# Editing a minibinder against a DUF982 protein

The target is a DUF982 domain-containing protein from the Rhizobium/Agrobacterium group. Its site is mostly helical, with a nonpolar stretch around Leu37, Leu55, Leu59 and Met62, the acidic Asp60 and Glu63, and a loop carrying Gly38 and Gly39.

Target sequence: MTTSELKVAVRPLHVEIDGVGRYRQVFSVDDLAALLLGGGWPQSAKADPAFHRALATSLDAMELYIDPETAREAFVRAAHAAGMHVLPDDMAEMRKAG

Starting binder: QLEELFEKALYGILEAIQKLLAKLKGKSSAKSYTNIAIKILRAVFRALREEERRAERRERRRQ

Predicted complex (target, then binder):
Amino acid sequence: MTTSELKVAVRPLHVEIDGVGRYRQVFSVDDLAALLLGGGWPQSAKADPAFHRALATSLDAMELYIDPETAREAFVRAAHAAGMHVLPDDMAEMRKAG
Amino acid sequence: QLEELFEKALYGILEAIQKLLAKLKGKSSAKSYTNIAIKILRAVFRALREEERRAERRERRRQ
Repeated sequence: MTTSELKVAVRPLHVEIDGVGRYRQVFSVDDLAALLLGGGWPQSAKADPAFHRALATSLDAMELYIDPETAREAFVRAAHAAGMHVLPDDMAEMRKAG
Repeated sequence: QLEELFEKALYGILEAIQKLLAKLKGKSSAKSYTNIAIKILRAVFRALREEERRAERRERRRQ
């Protein structure tokens, strides 16, 4: 039980950031920003416009200026640009690849 | 347009913050610096959003 539950919730996702096939679950836009700026995010991907937009929209969503879903969508695009899968978003495509 | 100019300014500030965090990444307190950077960026983005709204008012006057 923590007072930090004031975080802004987002529709949950699992991002492949802990290694191939290894996923971390995310429940808030606050956690999205922390992952983008954290040491686990590929350094080469931090120059990509998708990364910048994901970070900017996460910051705006934390201030409730925009819908958290907008930040979530930008995060998924940044993860894809960084070579990481996101669940459940990528599940249909991953099943086809088999 | 003016929205695109504000996005460029935001991206520049984000890049500056990322460069500072990269200098701190080998440190045992890197997570704490990330949290501080988020607080700073939130404050900066609040200020930039306020300036964006003032610029929109100026744009209407010029048209």

The 63-residue binder meets this site with two helices. Each design edits the template, meaning the best binder so far. All structures and binding effects here are computed, not measured.

## Design 1: T34V/F45T

In the binder's second helix, Thr34 touches target Leu37, and Phe45 covers target Ala56 and Leu59. With T34V/F45T, computed binding goes up, and this becomes the template. Val34 keeps the leucine contact, while Thr45 meets target Leu59, Asp60 and Tyr65. Valine plausibly suits a nonpolar neighbor better, but either edit could be responsible.

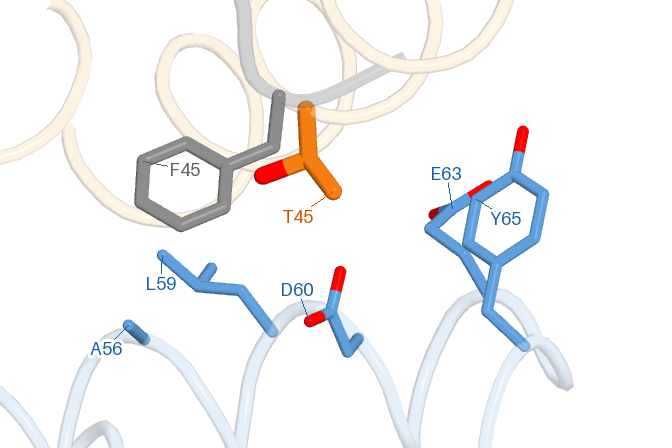
F45T near target Ala56, Leu59, Asp60 and Tyr65, with the old side chain gray, the new one orange and target residues blue. Throughout, dashed lines are the polar contacts of just the one model drawn; a bond that most other predictions lack is treated as absent in the text.

## Design 2: L10A/R49G

Binder Leu10, in the first helix, rests against target Ala56 and Leu59. Binder Arg49, in the second, forms a salt bridge with target Asp60 and leans on Tyr65. The pair is predicted to diminish binding sharply, and no reliable pose emerges. Both edits strip away contacting side chains, and glycine may also loosen the helix.

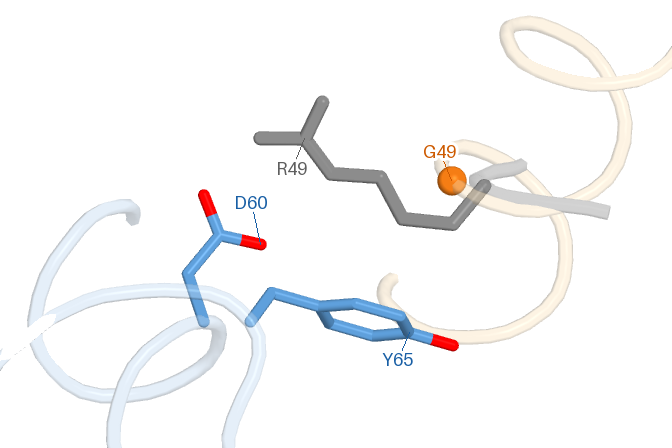
R49G overlaid on the template's pose, beside target Asp60 and Tyr65.

## Design 3: R49A

Here only binder Arg49, the partner of target Asp60 and Tyr65, is shortened. Predicted affinity is far lower, and the binder's placement is again uncertain. Alanine favors helices, so the likely cause is the missing side chain.

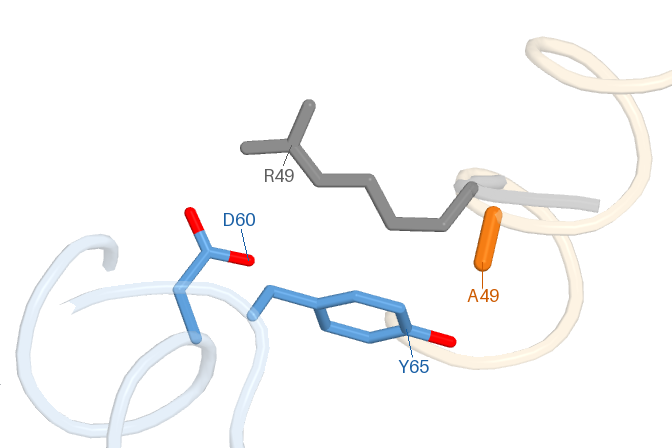
R49A superimposed on the template's pose, with target Asp60 and Tyr65.

## Design 4: I38L

Binder Ile38, in the second helix, sits among target Ala33, Ala34, Leu37 and Met62. Its isomer leucine ranks worse. Leu38 loses the methionine contact, and a new salt bridge from binder Glu3 to target Arg53 does not compensate. Isoleucine's branching probably fits this spot more closely.

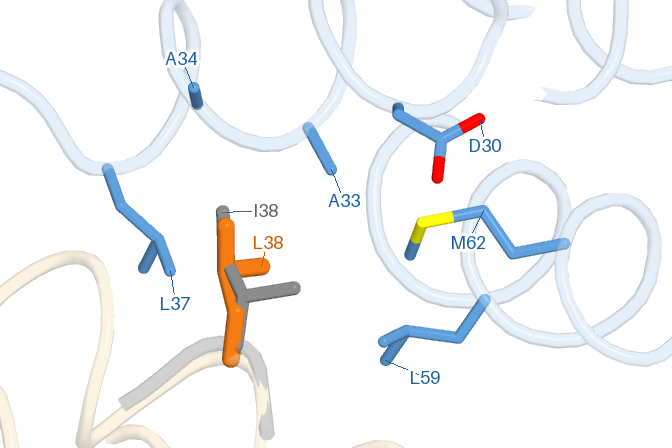
I38L among target Ala33, Ala34, Leu37 and Met62.

## Design 5: L14I

In the first helix, binder Leu14 contacts target Leu55. L14I is predicted to boost binding and is carried forward. Ile14 has the same partner, and binder Ile38 actually loses touch with target Leu37, so the contacts do not explain the gain.

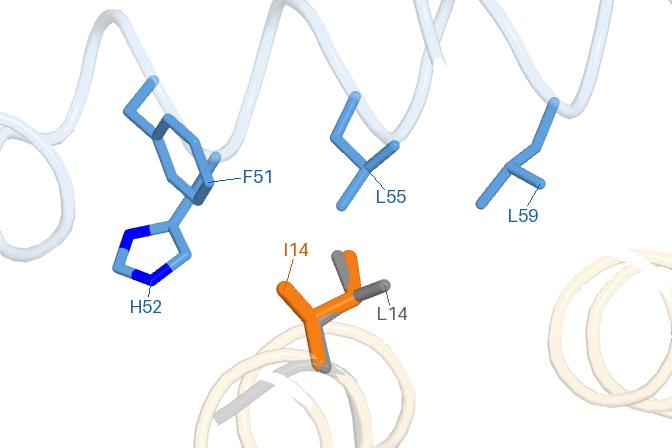
L14I near target Phe51, His52, Leu55 and Leu59.

## Design 6: A30E

Binder Ala30, early in the second helix, has no lasting contact with the target. With glutamate there, predicted affinity is higher, and the edit joins the template. Glu30 hydrogen-bonds to the backbone of target Gly39. Binder Gln18 also picks up target Leu37 and Lys46, and binder Ile38 regains Leu37. Reaching the loop may help seat both helices.

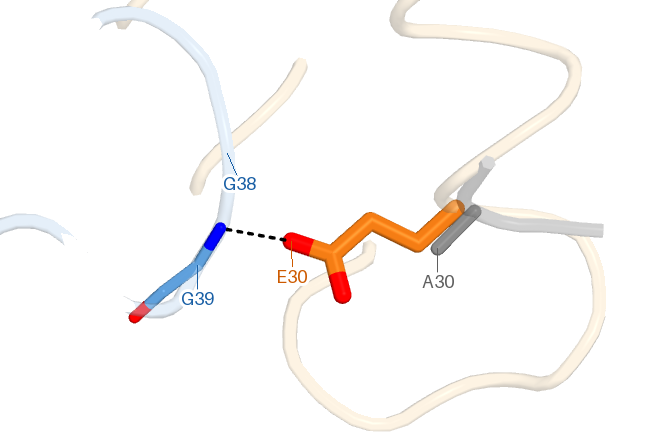
A30E beside target Gly38 and Gly39.

## Design 7: L10K/R42Q

Binder Leu10 touches target Ala56 and Leu59, while Arg42 of the second helix lies along target Met62 and pairs with Glu63. Computed binding goes down with these two edits. Lys10 forms a salt bridge with target Asp60, and Gln42 holds Glu63 by a neutral hydrogen bond. Binder Tyr11 and Ile14 gain target Ala56, but Tyr11 leaves His52 and binder Gln18 leaves Leu37 and Lys46, suggesting an unfavorable shift of the first helix.

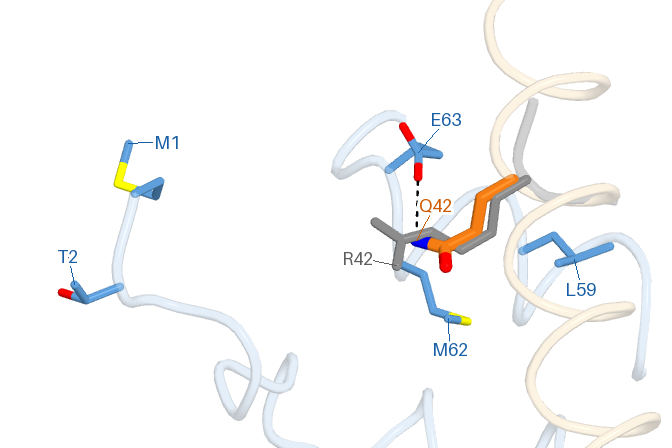
R42Q near target Leu59, Met62 and Glu63.

## Design 8: E30I/T45E

Binder Glu30 bonds to the backbone of target Gly39, and binder Thr45 nestles against target Leu59, Asp60 and Tyr65. The variant ranks far worse, without a trustworthy pose. An isoleucine side chain cannot make that hydrogen bond, and Glu45 would bring negative charge close to target Asp60. Either could be costly.

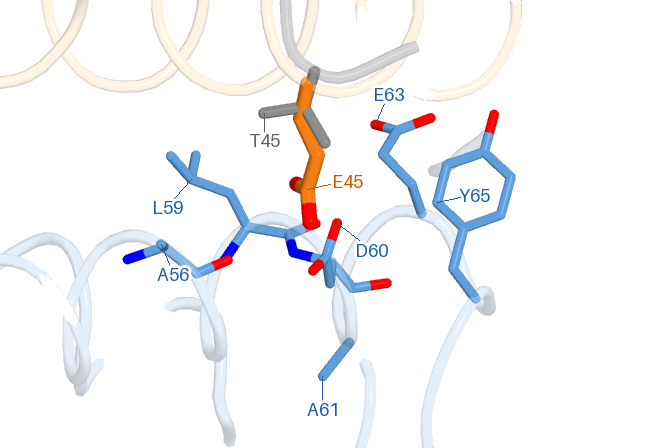
T45E laid onto the template's pose, near target Leu59, Asp60, Glu63 and Tyr65.

## Design 9: L21M/V34Y

Binder Leu21 and Val34, one from each helix, both touch target Leu37. This design is predicted to bind much worse. Met21 makes no persistent contact. Tyr34 meets Leu37 and hydrogen-bonds to the backbone of target Ala34, but binder Ile38 loses target Ala33 and Ala34, and binder Gln18 loses Leu37. The ring may be crowding its neighbors.

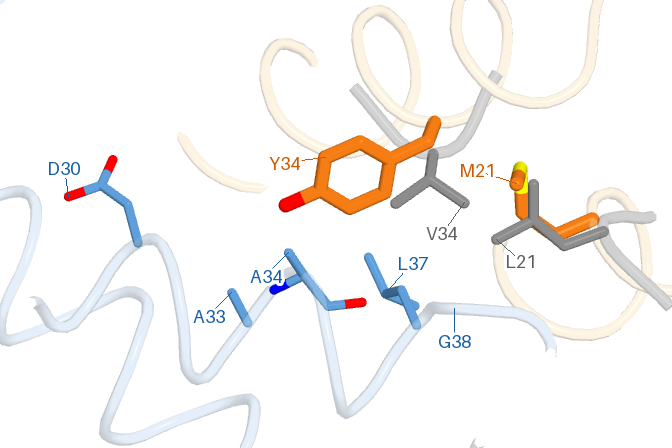
V34Y and L21M around target Ala33, Ala34 and Leu37.

## Design 10: L41F/R42L

In the second helix, binder Leu41 contacts target Leu59, and binder Arg42 engages target Met62 and Glu63. Computed binding goes down steeply. Phe41 spreads across target Leu37, Leu55 and Leu59, while Leu42 adds Leu59 but forfeits the salt bridge. Binder Gln18 and Ile38 lose target Leu37, and binder Thr45 loses target Tyr65. Extra bulk, lost charge or both may be at fault.

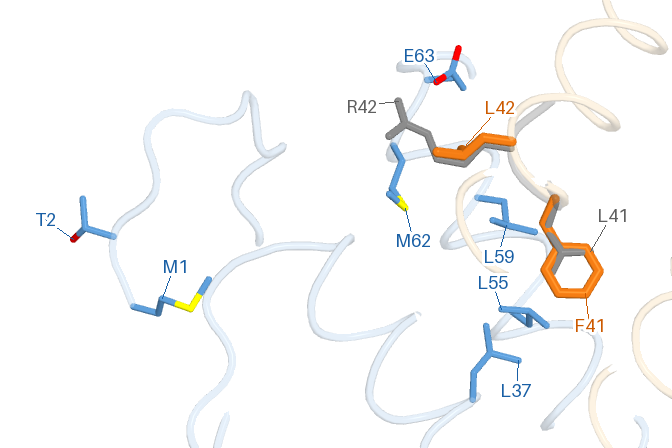
L41F and R42L with target Leu37, Leu55, Leu59, Met62 and Glu63.

## Design 11: L48V

Binder Leu48, in the second helix, makes no regular contact with the target. Predicted affinity is lower with valine, which makes none either. The interface offers no explanation, though valine's weaker preference for helices might matter.

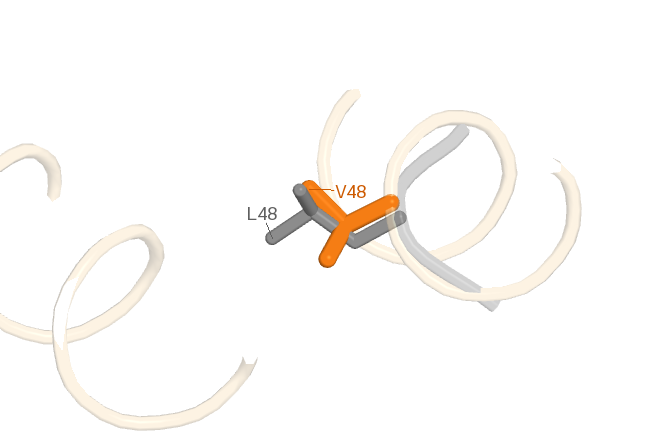
L48V, with no target residue close enough to draw.

## Design 12: K25R

Binder Lys25, in the loop between the helices, touches target Gly39. K25R leaves computed binding essentially unchanged and is not kept. Arg25 preserves the contact and lies near the similarly positive target Lys46, apparently with little net effect.

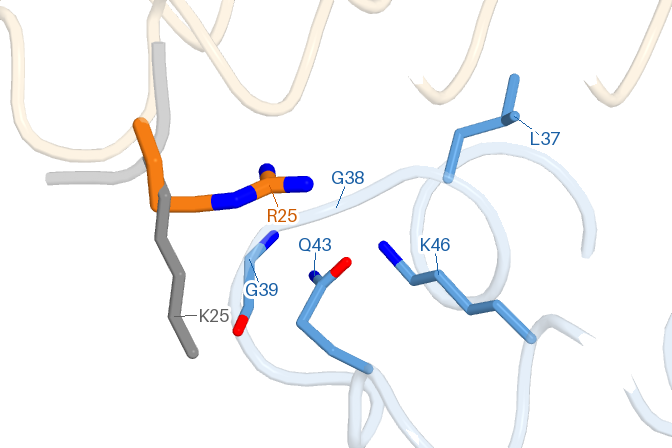
K25R near target Gly39, Gln43 and Lys46.

## Design 13: Y11M/V34S

In the first helix, binder Tyr11 lies against target His52, and in the second, Val34 meets target Leu37. These edits are predicted to diminish binding greatly. Met11 still reaches the histidine, but Ser34 only grazes the leucine, and binder Gln18 lets go of target Leu37 and Lys46. Both replacements probably offer too little surface, though their shares cannot be separated.

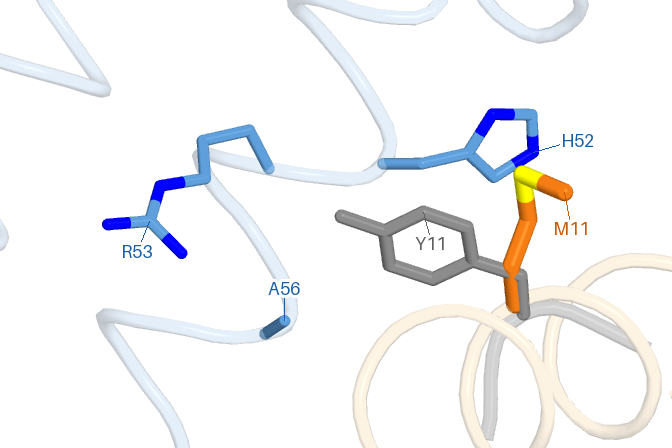
Y11M beside target His52, Arg53 and Ala56.

## Design 14: E30D/I38L

Binder Glu30 holds the backbone of target Gly39, and binder Ile38 spans target Ala33, Ala34, Leu37 and Met62. The combination ranks worse. Asp30 keeps the hydrogen bond, and binder Leu41 gains target Leu37, but binder Lys25 slips off Gly39. Leu38 again misses Met62. Since I38L was unfavorable alone, aspartate need not be to blame.

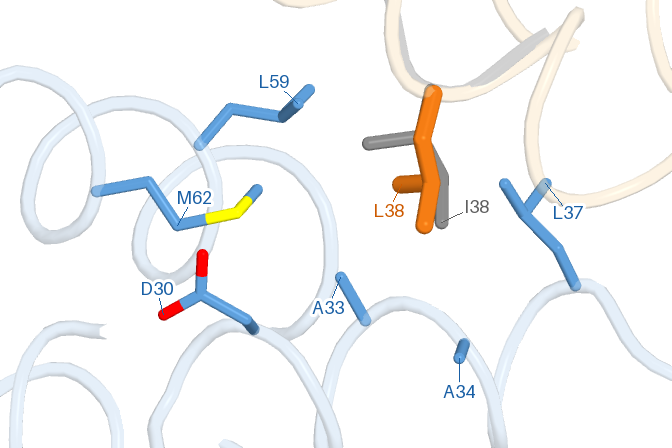
I38L with target Ala33, Ala34, Leu37 and Met62.

## Design 15: K25V/R42H

Binder Lys25 contacts target Gly39, and binder Arg42 touches target Met62 and forms a salt bridge with Glu63. The variant is predicted to bind worse. Val25 keeps its contact, and His42 hydrogen-bonds to Glu63. However, binder Arg46 also loses its salt bridge to that glutamate, and binder Thr45 leaves target Tyr65. Losing both charge pairs is a plausible cause.

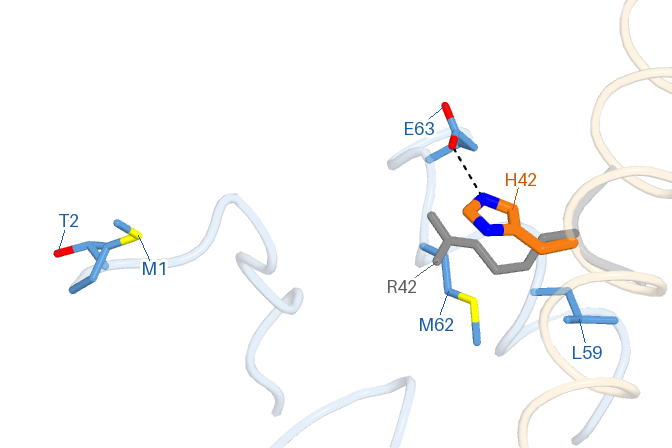
R42H next to target Leu59, Met62 and Glu63.

## Design 16: L10I/L41Y

Binder Leu10 and Leu41 converge on target Leu59, with Leu10 also touching Ala56. Predicted affinity is much lower, and no dependable pose is found. Tyrosine may be too large here, as phenylalanine may have been, but neither ring is tested alone.

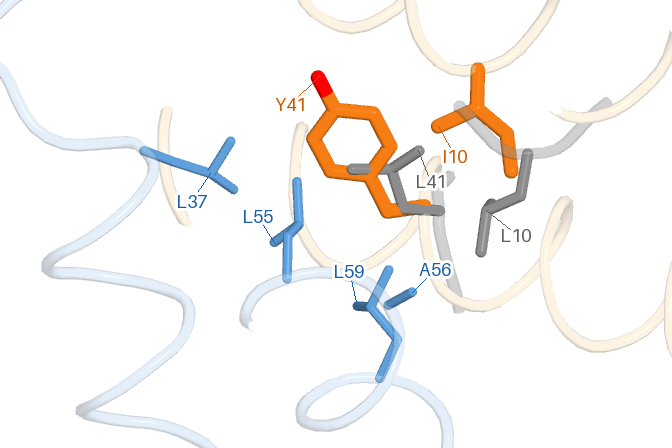
L41Y and L10I placed on the template's pose, near target Leu37, Leu55, Ala56 and Leu59.

## Design 17: Q18L/R49H

Binder Gln18, in the first helix, touches target Leu37, Lys46 and Phe51 and hydrogen-bonds to the lysine. Binder Arg49 pairs with target Asp60 and contacts Tyr65. Computed binding goes up, and both edits are kept. Leu18 lies against Phe51 and Lys46, where nonpolar contact may outweigh the lost hydrogen bond. His49 hydrogen-bonds to Asp60 and still meets Tyr65, neither of which alanine or glycine could be expected to do. Which edit drives the gain is unresolved.

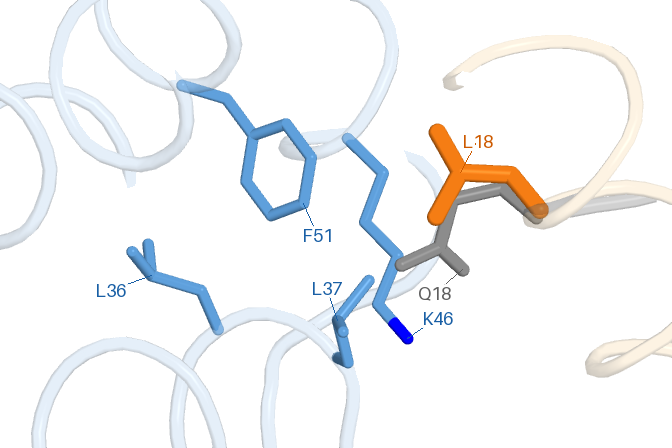
Q18L near target Leu37, Lys46 and Phe51.

## What the target wants

Design 17 is the overall best. It carries L14I/Q18L/A30E/T34V/F45T/R49H, has a confidently modelled interface and is predicted to bind far better than the starting binder.

Final binder: QLEELFEKALYGIIEAILKLLAKLKGKSSEKSYVNIAIKILRAVTRALHEEERRAERRERRRQ

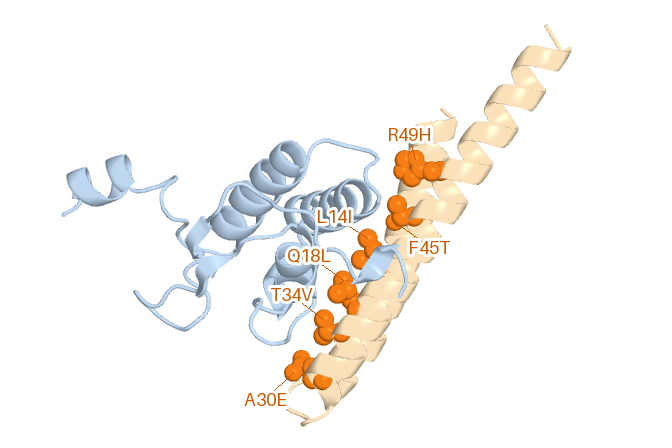
The final complex, with the target pale blue, the binder pale orange and side chains that differ from the start as orange spheres.

The predictions favor a center of medium-sized aliphatic side chains. Binder Ile14 meets target Leu55, Leu21 and Val34 meet target Leu37, Ile38 reaches target Met62, and Leu41 covers target Leu59. Shape matters, since isoleucine outranks leucine at both 14 and 38. Along the first helix, binder Leu10, Tyr11 and Leu18 cover target Ala56, His52 and Phe51, respectively.

At the edges, the predictions favor matched polar groups. Binder Glu30 reaches the backbone of target Gly39, Arg42 and Arg46 pair with target Glu63, and the small Thr45 fits beside target Asp60. Binder position 49 appears to need a side chain, such as arginine or histidine, that can engage both target Asp60 and Tyr65.

The clearest things to avoid in the binder are truncating position 49 and placing leucine at 38 or valine at 48. Aromatic rings at 34 or 41, serine at 34, an acid at 45 and loss of the charge at 42 also look unfavorable, though that evidence comes only from paired edits.